Recognition of a Peptidase A2 Domain-Containing Protein by a Minibinder

The site on this bacterial peptidase A2 domain-containing protein posed a problem of mixed chemistry. Nonpolar side chains lay among basic residues, amides and exposed backbone, spread over helices, a strand and loops. A binder had to cover the nonpolar surface while leaving the polar groups with suitable partners.

Target sequence: MPVFNNVFLENTPDGKQRLSPNVLMKVGPVVPIEVSLPTSLVTAYTQLHKPLPPPEAGLVLIDTGATRSCVDDDVIRKLGVSPIRQGEVNNTTGKHTVNIYPAHFKFPSMKNFEIDFTSAIGVNIRTQKVNNQSIIALIGRDVLSRCTLIYNGPMGTFTLAI

Starting 75-residue minibinder: MFKKVTGTAILKGKTYKLKPSDFEVIAPDKEKKPYVVEIRLNGKIYEVLYAAPPDEDPDAEEKTFFFNITGEPIQ

Folding the sequences together gives this model.
């Protein structure tokens, strides 16, 4: 069972480091991720002898408030993936049309664990950054229902076991 | 077999409406569903690999495609 453990640290005025609950609170539980073509398209590219686009690296935010996992629109479109359908989401400004994409997630820090999505929600999240890395995906409850997530706010730590 | 195909395509940041006559080839894998689709756009032919949804009805009469074109034209 792959496990990701993270701690957020901050520098103190005396040159030491300490746990930073405030960094975890502001940033959230993020995990390194690579986003790539869904398996069905990899098969088609290979059969047609087409070069695969390189994976897009970034961070995924673990989001218990999301029912379904999401991928950044610009990231998945850069990979050349076409939407398979359109859907709607509601927010405070009304209903919004979103694209639904197949996508492949790989977790380099979790023994290269992989998830192949048939239907991930396209969102605009790439502008959120942590240490100069963009958040390019969200892991929702569709994945988390099969995980153990421990969020330790007082310590500024979290653990994700898949 | 689809009798009526329509869609949209994004090419170099612009969105185009596709009418049935813009579709030159639609070649589904009978056992797996990445479509190989050739569409005419701006006087050129583009080949697009399209992952079909898992719940798609292969006997449906109509299909709306949503293409994201990142490759060069083939013709």
């Amino acid at each position: 069972m792959p496990v990701f453990n993270n701690v957020f640290l901050e520098n103190t005025p005396d040159g030491k480091q300490r746990l930073s609950p405030n960094v975890l609170m502001k940033v959230g539980p993020v995990v390194p991720i690579e986003v790539s073509l869904p398996t069905s398209l990899v098969t088609a590219y290979t059969q047609l002898h087409k070069p695969l686009p390189p994976p897009e690296a970034g961070l995924v935010l673990i989001d218990t408030g999301a029912t379904r996992s999401c991928v950044d629109d610009d990231v998945i479109r850069k990979l050349g993936v076409s939407p398979i359908r359109q859907g709607e989401v509601n927010n405070t400004t009304g209903k919004h049309t979103v694209n639904i994409y197949p996508a492949h997630f790989k977790f380099p820090s979790m023994k290269n664990f992989e998830i192949d999505f048939t239907s991930a929600i396209g969102v605009n999240i790439r502008t959120q950054k942590v240490n100069n890395q963009s958040i390019i995906a969200l892991i929702g409850r569709d994945v988390l229902s099969r995980c153990t997530l421990i969020y330790n706010g007082p310590m500024g730590t979290f653990t994700l076991a898949i | 077999m689809f009798k009526k195909v329509t869609g949209t395509a994004i090419l170099k940041g612009k969105t185009y409406k596709l009418k049935p006559s813009d579709f030159e080839v639609i070649a589904p894998d009978k056992e797996k569903k990445p479509y190989v689709v050739e569409i005419r756009l701006n006087g050129k032919i583009y080949e697009v690999l399209y992952a079909a949804p898992p719940d798609e009805d292969p006997d449906a009469e109509e299909k709306t495609f949503f293409f994201n074109i990142t490759g060069e034209p083939i013709q």

All structures and outcomes were computed rather than measured, each effect coming from a comparison of predicted interfaces.

At the start, the binder's fifth strand lay against a target helix bearing Leu41 and Ala44, and its sixth followed the target from Ser82 to Gln86. Each round introduced mutations into the baseline, the best binder up to that point.

1. Lys32 was changed to Arg, Pro58 to Leu and Gly71 to Asp, all at loop positions without lasting target contact. With these mutations, the binder appeared in the model to bind more tightly, and it became the baseline. Arg32 hydrogen-bonded to target Gln47, while Asp71 replaced binder Glu47 as the salt-bridge partner of target Lys50. Leu58 stayed clear, so the polar contacts were the likelier cause.

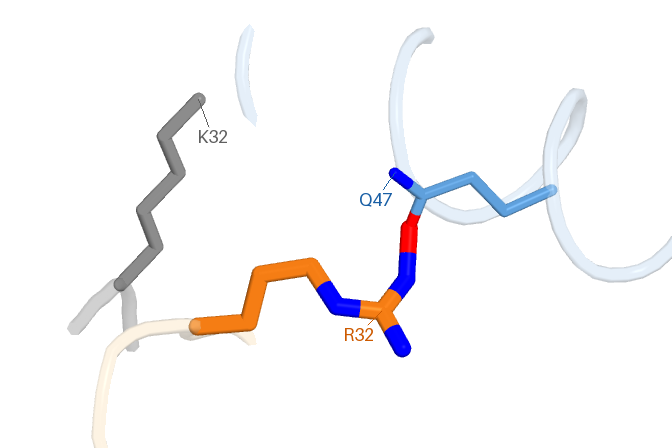
Lys32 to Arg, with the old side chain in gray, the new in orange and target Gln47 in blue. These views use one predicted model apiece and draw its polar contacts as dashes; the description keeps to bonds found in a majority of the models.

2. Lys63, which grazed target Ile84, was changed to Gln, and Phe66, which rested on target Pro83, Arg85 and Gln86, to Leu. With both present, the binder's hold was predicted to loosen greatly. No reliable complex emerged. Leucine may have been a poor substitute for a flat ring, though its effect was not isolated.

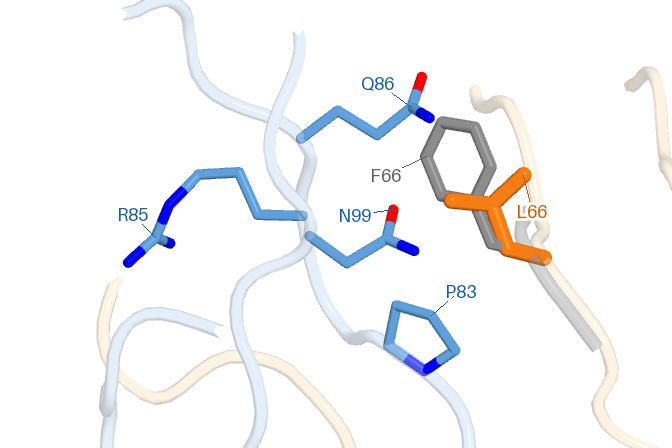
Phe66 to Leu beside target Pro83, Arg85 and Gln86.

3. Tyr50 was changed to Phe and Phe66 to Ser. Tyr50 had lain against target Ser82 and Ile84, hydrogen-bonding to the latter's backbone, on the stretch that Phe66 also covered. Relative to the baseline, the pair seemed to disfavor complex formation strongly, and the predicted placement was uncertain. Losing a hydroxyl and a ring plausibly removed both polar and nonpolar support.

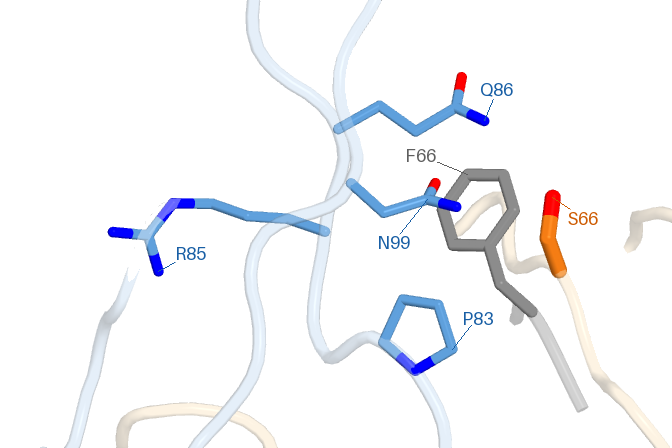
Phe66 to Ser, overlaid on the earlier pose near target Pro83, Arg85 and Gln86.

4. Thr15 was changed to Glu, Pro34 to Tyr and Ala52 to Tyr. Only Pro34 had touched the target, at Leu41 and Ala44. With these mutations, the binder was predicted to bind far more tightly, and all were carried forward. Tyr34 met target Ala44 and hydrogen-bonded to target Gln47, Tyr52 brushed target Ile84, and Glu15 made no lasting contact. Binder Tyr50 now bonded to the backbone of target Pro83. The reach of Tyr34 offered one explanation, but the credit could not be divided.

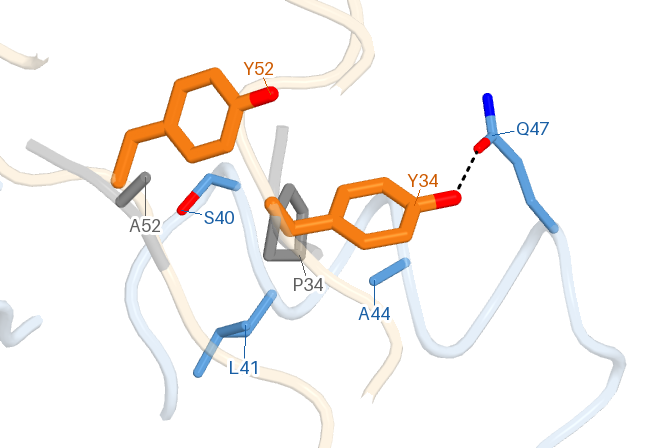
Pro34 to Tyr and Ala52 to Tyr, with target Leu41, Ala44 and Gln47.

5. Tyr50 was changed to His, Ala51 to Val and Pro53 to Gly. Tyr50 and Pro53 had shared target Ile84, while Ala51 met target Leu41. Given these mutations, the hold was expected to loosen sharply. His50 kept the backbone hydrogen bond and Val51 added target Pro102, but His50 lost the tyrosine's packing and Gly53 only skimmed target Ile84. The hydrogen bond was apparently insufficient by itself.

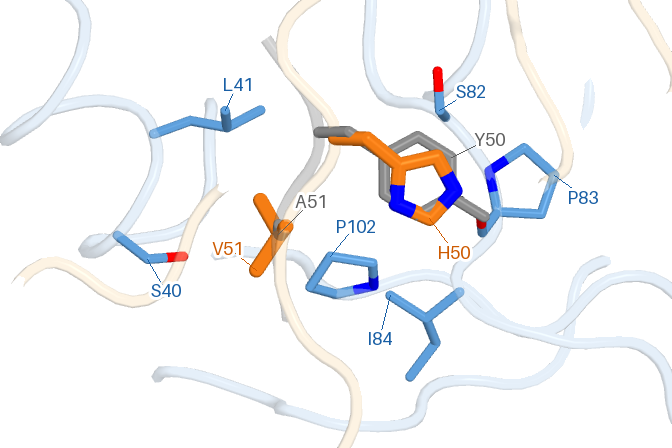
Ala51 to Val and Tyr50 to His, with target Leu41, Pro83, Ile84 and Pro102.

6. Tyr34 and Leu49 were each changed to Trp, and Phe66 to Thr. Leu49 had covered target Ala44, Tyr45 and Leu48, Tyr34 the same helix, and Phe66 the target strand. Against the baseline, the set was predicted to disfavor association heavily. No dependable pose resulted, perhaps because the indoles crowded the helix while threonine left the strand uncovered.

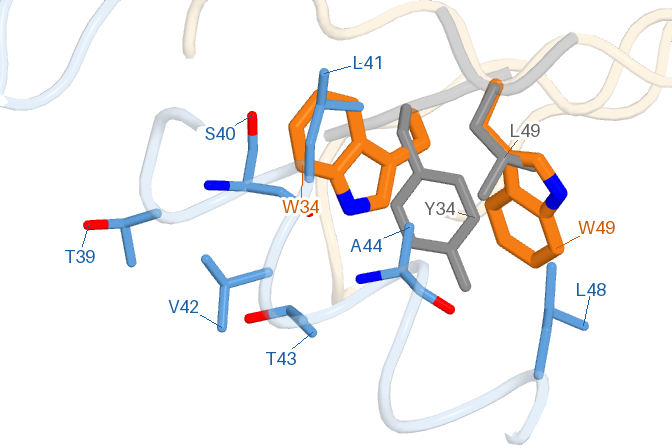
Leu49 to Trp and Tyr34 to Trp, overlaid on the earlier pose near target Leu41, Ala44 and Leu48.

7. Leu49, on the target helix, was changed to Arg; Pro54, against target Thr118, to Ala; and Phe67, grazing target Ser82, to Tyr. With these mutations, modelled binding appeared far weaker, and the new contacts could not be assigned. Placing a charge on the helix's nonpolar patch was one likely cost.

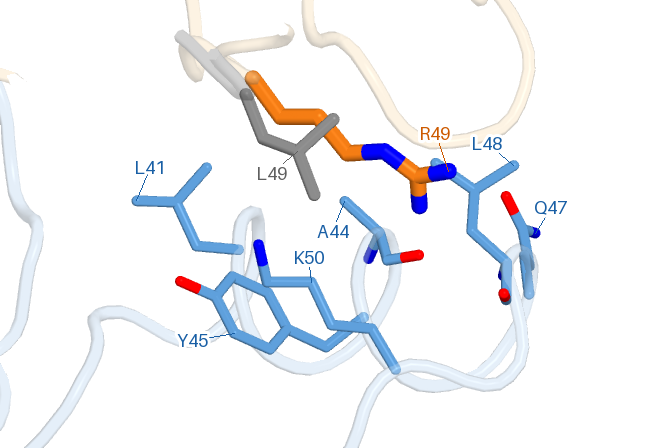
Leu49 to Arg, overlaid on the earlier pose near target Ala44, Tyr45, Leu48 and Lys50.

8. Tyr34, on the target helix, was changed to Leu; Tyr50, against target Ser82 and Ile84, to Ala; and Asn68 to Gly. Asn68 had hydrogen-bonded to the backbone of target Arg77 and Val81, and through its own backbone to target Ser82. Once these were present, the predicted hold loosened greatly, with no trustworthy pose. Removing the amide and both rings probably stripped away several supports together.

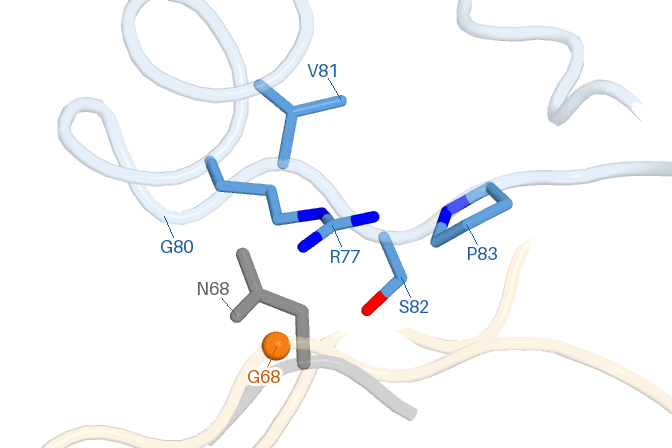
Asn68 to Gly, overlaid on the earlier pose near target Arg77, Val81 and Ser82.

9. Lys33 was changed to Arg, Tyr34 to Phe and Ala51 to Leu. On the target, Lys33 had grazed Ser40, Tyr34 had met Ala44 and Gln47, and Ala51 had touched Leu41. Relative to the baseline, computed complex formation was strongly disfavored. Leu51 added target Pro38, Ser40 and Pro102, but Phe34 lacked the hydrogen bond and binder Tyr50 left target Ile84. Bulk at position 51 may have disturbed its neighbor's fit.

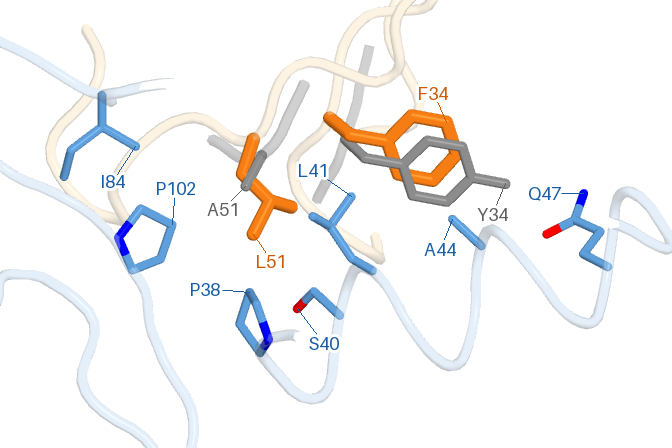
Ala51 to Leu and Tyr34 to Phe, with target Pro38, Leu41, Ala44 and Pro102.

10. Lys33, lightly touching target Ser40, was changed to Met, and Tyr34, the partner of target Ala44 and Gln47, to Asn. With this pair, the binder was predicted to bind much less tightly and could not be placed reliably. Asparagine, although polar, was perhaps too short to span the same surface.

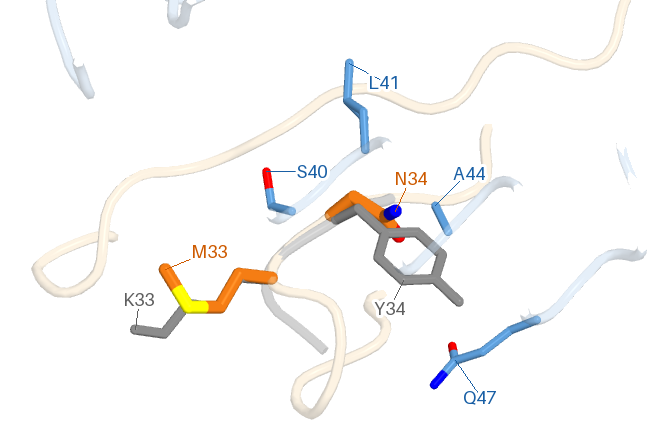
Tyr34 to Asn and Lys33 to Met, overlaid on the earlier pose near target Ser40, Ala44 and Gln47.

11. Tyr34 was changed to Leu and Tyr50 to Ile, replacing the hydrogen-bond partners of target Gln47 and Pro83. With both in place, the hold was expected to slacken greatly. The new side chains only skimmed the target, and binder Leu49 and Pro54 also lost contacts. Hydrophobicity alone seemed unable to replace the tyrosines' shape and polarity.

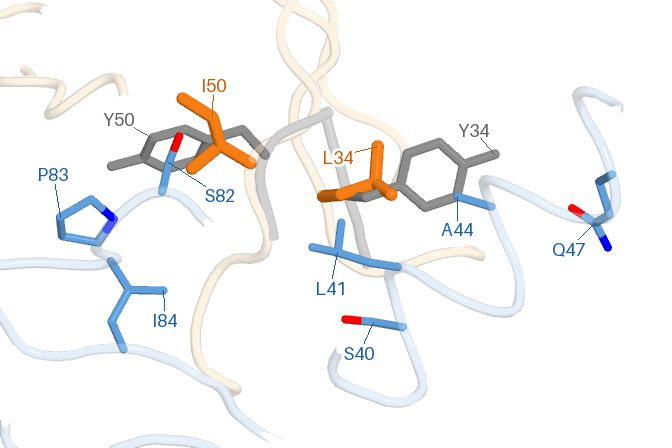
Tyr50 to Ile and Tyr34 to Leu, with target Ala44, Gln47, Ser82 and Ile84.

12. Ile10, which brushed target Arg77, was changed to Phe, and Ala51, against target Leu41, to Gly. Compared with the baseline, the pair was predicted to disfavor association strongly. Phe10 settled against target Arg77, whereas Gly51 scarcely reached target Leu41. Together with rounds 5 and 9, this suggested a space suited to a methyl group, although position 51 was never varied alone.

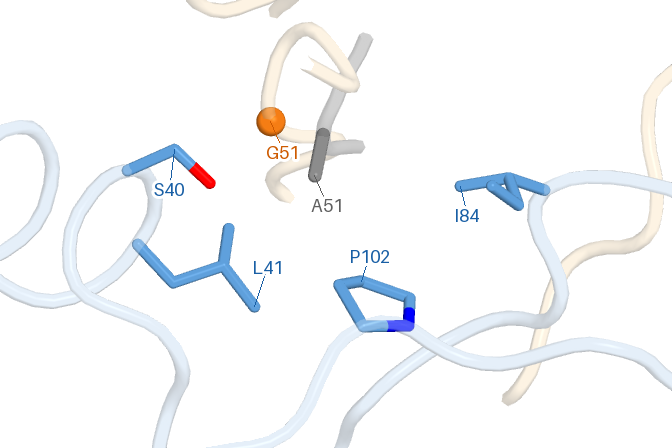
Ala51 to Gly beside target Ser40, Leu41 and Pro102.

13. Leu49 was changed to Ala and Phe66 to Ser, shortening side chains that had covered the target's helix and strand, respectively. With these mutations, predicted binding was far weaker. The binder shifted, and neither new residue kept a lasting contact, suggesting that the larger side chains had helped fix its orientation.

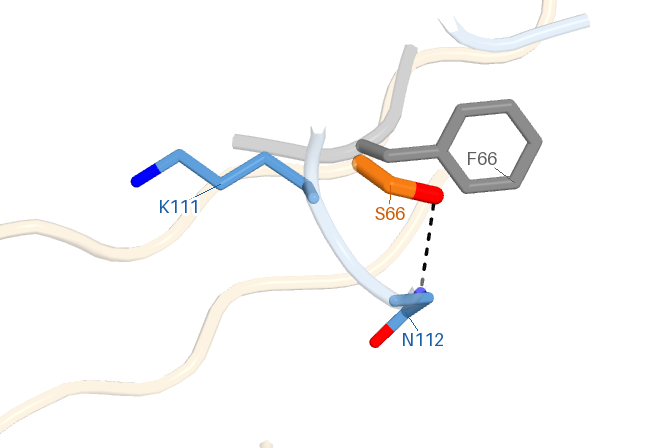
Phe66 to Ser, with the old binder overlaid on the new pose near target Lys111 and Asn112.

14. Ile10, at the edge of target Arg77, was changed to Gln, and Leu49, on target Ala44, Tyr45 and Leu48, to Trp. Given both, the modelled hold loosened sharply. Yet Gln10 hydrogen-bonded to target Arg77, and Trp49 kept the leucine's partners while adding target Lys50. Binder Tyr34 lost its bond to target Gln47, but the contacts did not readily explain so large a decline.

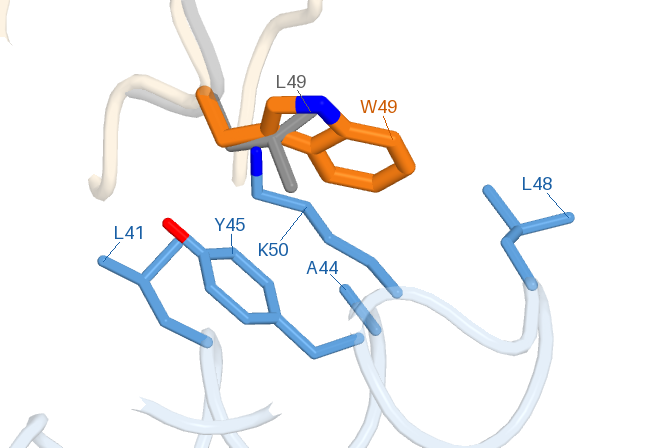
Leu49 to Trp among target Ala44, Tyr45, Leu48 and Lys50.

15. Arg32, by now only grazing target Gln47, was changed to Asn, and Thr70, against target Gly80, to His. Relative to the baseline, the pair seemed to leave predicted complex formation about the same, and it was not kept. Asn32 hydrogen-bonded to target Gln47 and His70 to the backbone of target Lys78, and salt bridges formed elsewhere. These polar gains may only have repaid the cost of displacing water.

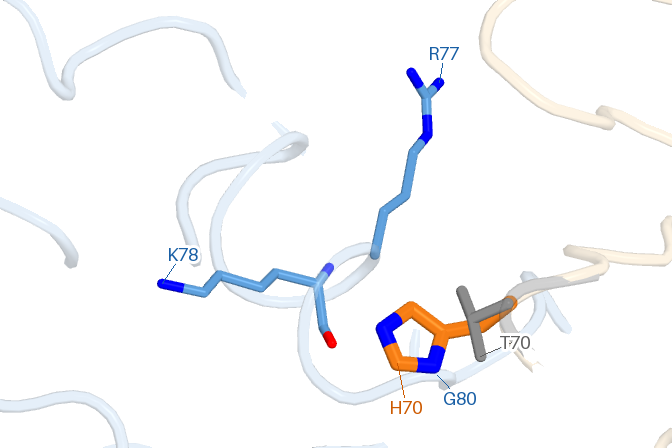
Thr70 to His beside target Arg77, Lys78 and Gly80.

16. Pro54, on target Thr118, was changed to Glu; Phe66, over the target strand, to Asp; and Asn68, bonded to the target backbone, to His. With these mutations, the binder was expected to bind far less tightly, and its position was unresolved. Any attraction between Asp66 and target Arg85 presumably failed to offset the loss of the ring and amide.

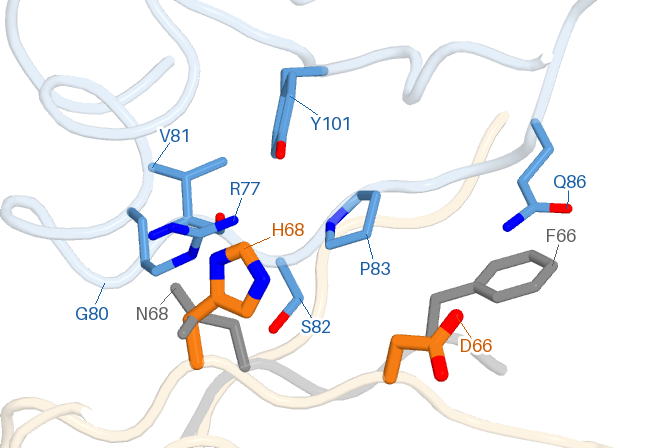
Asn68 to His and Phe66 to Asp, with target Arg77, Val81, Pro83 and Gln86.

17. Lys33 was changed to Asn, Tyr34 to Leu and Phe66 to Trp. The first two had faced the target helix, and Phe66 target Pro83, Arg85 and Gln86. With all present, the predicted hold loosened greatly. Trp66 kept those partners and added target Ile84, but Leu34 lacked the tyrosine's hydrogen bond and binder Leu49 left target Ala44. The cost may therefore have arisen at the helix.

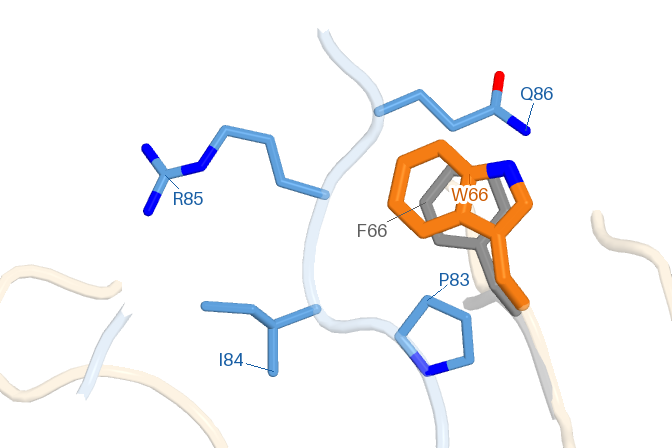
Phe66 to Trp against target Pro83, Ile84, Arg85 and Gln86.

18. Glu24 was changed to Ser and Glu38 to Lys, both at strand positions without lasting target contact. Relative to the baseline, the pair was predicted to favor complex formation, and both were carried forward. Neither new residue engaged the target. Binder Arg32 gained target Thr43, while Tyr34 lost its bond to target Gln47, which thus seemed dispensable. The contacts did not explain the improvement.

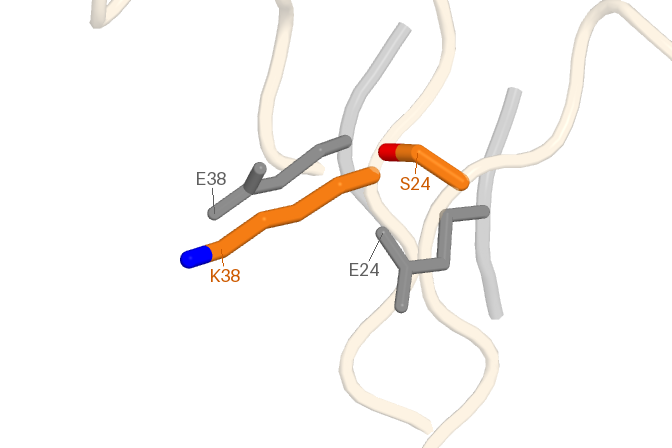
Glu24 to Ser and Glu38 to Lys, with no target residue near enough to be drawn.

19. Arg32, against target Thr43 and Gln47, was changed to Asn; Asn68, bonded to target Arg77 and Val81, to Phe; and Asp71, paired with target Lys50, to Gly. With these mutations, modelled binding appeared far weaker. Phe68 reached target Pro83 and Tyr101 and kept its backbone bond to target Ser82, but the amide's hydrogen bonds and the salt bridge disappeared. Added nonpolar contact apparently could not replace them.

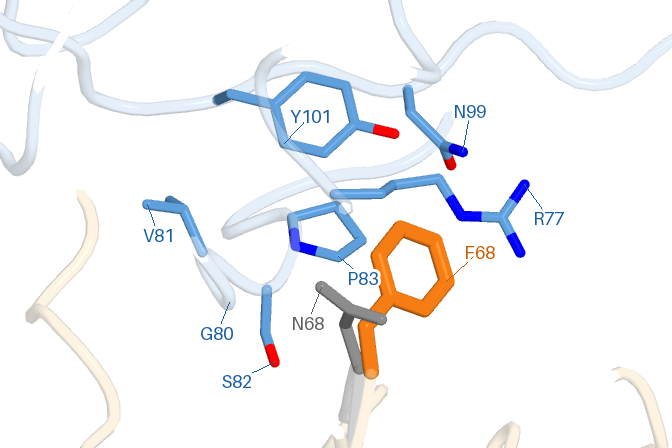
Asn68 to Phe among target Arg77, Ser82, Pro83 and Tyr101.

The best design came from round 18 and combined the mutations of rounds 1, 4 and 18. Its interface was modelled with confidence, and it was predicted to bind far better than the starting binder.

Final sequence: MFKKVTGTAILKGKEYKLKPSDFSVIAPDKERKYYVVKIRLNGKIYEVLYAYPPDEDLDAEEKTFFFNITDEPIQ

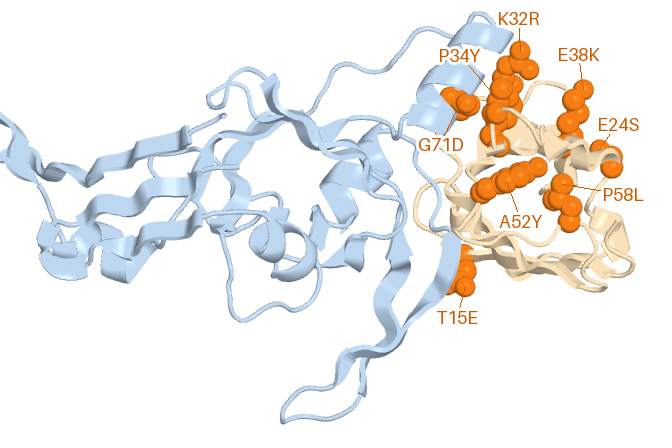
The final complex, with the target in pale blue, the binder in pale orange and side chains differing from the start as orange spheres.

Because mutations always came in groups, the preferences of single positions remained inferences. Against the target helix, the predictions favored a binder with tyrosine at 34, a medium-sized aliphatic side chain at 49 and alanine's methyl group at 51. Along target Ser82 to Gln86, they favored the rings of binder Tyr50 and Phe66, with binder Pro53 and Pro54 covering target Ile84 and Thr118. Polar recognition rested on a small amide at binder position 68, matched to the target backbone, and at the margin on an acid at 71 facing target Lys50. Binder positions 32 and 70 appeared to tolerate other polar residues.

The predictions disfavored designs that trimmed the central side chains, put charge at 49 or 66, enlarged 49 or 51, or replaced the tyrosines or Asn68. Additional contacts did not reliably help, and the favored binder was one whose side chains matched each part of the site in size and polarity.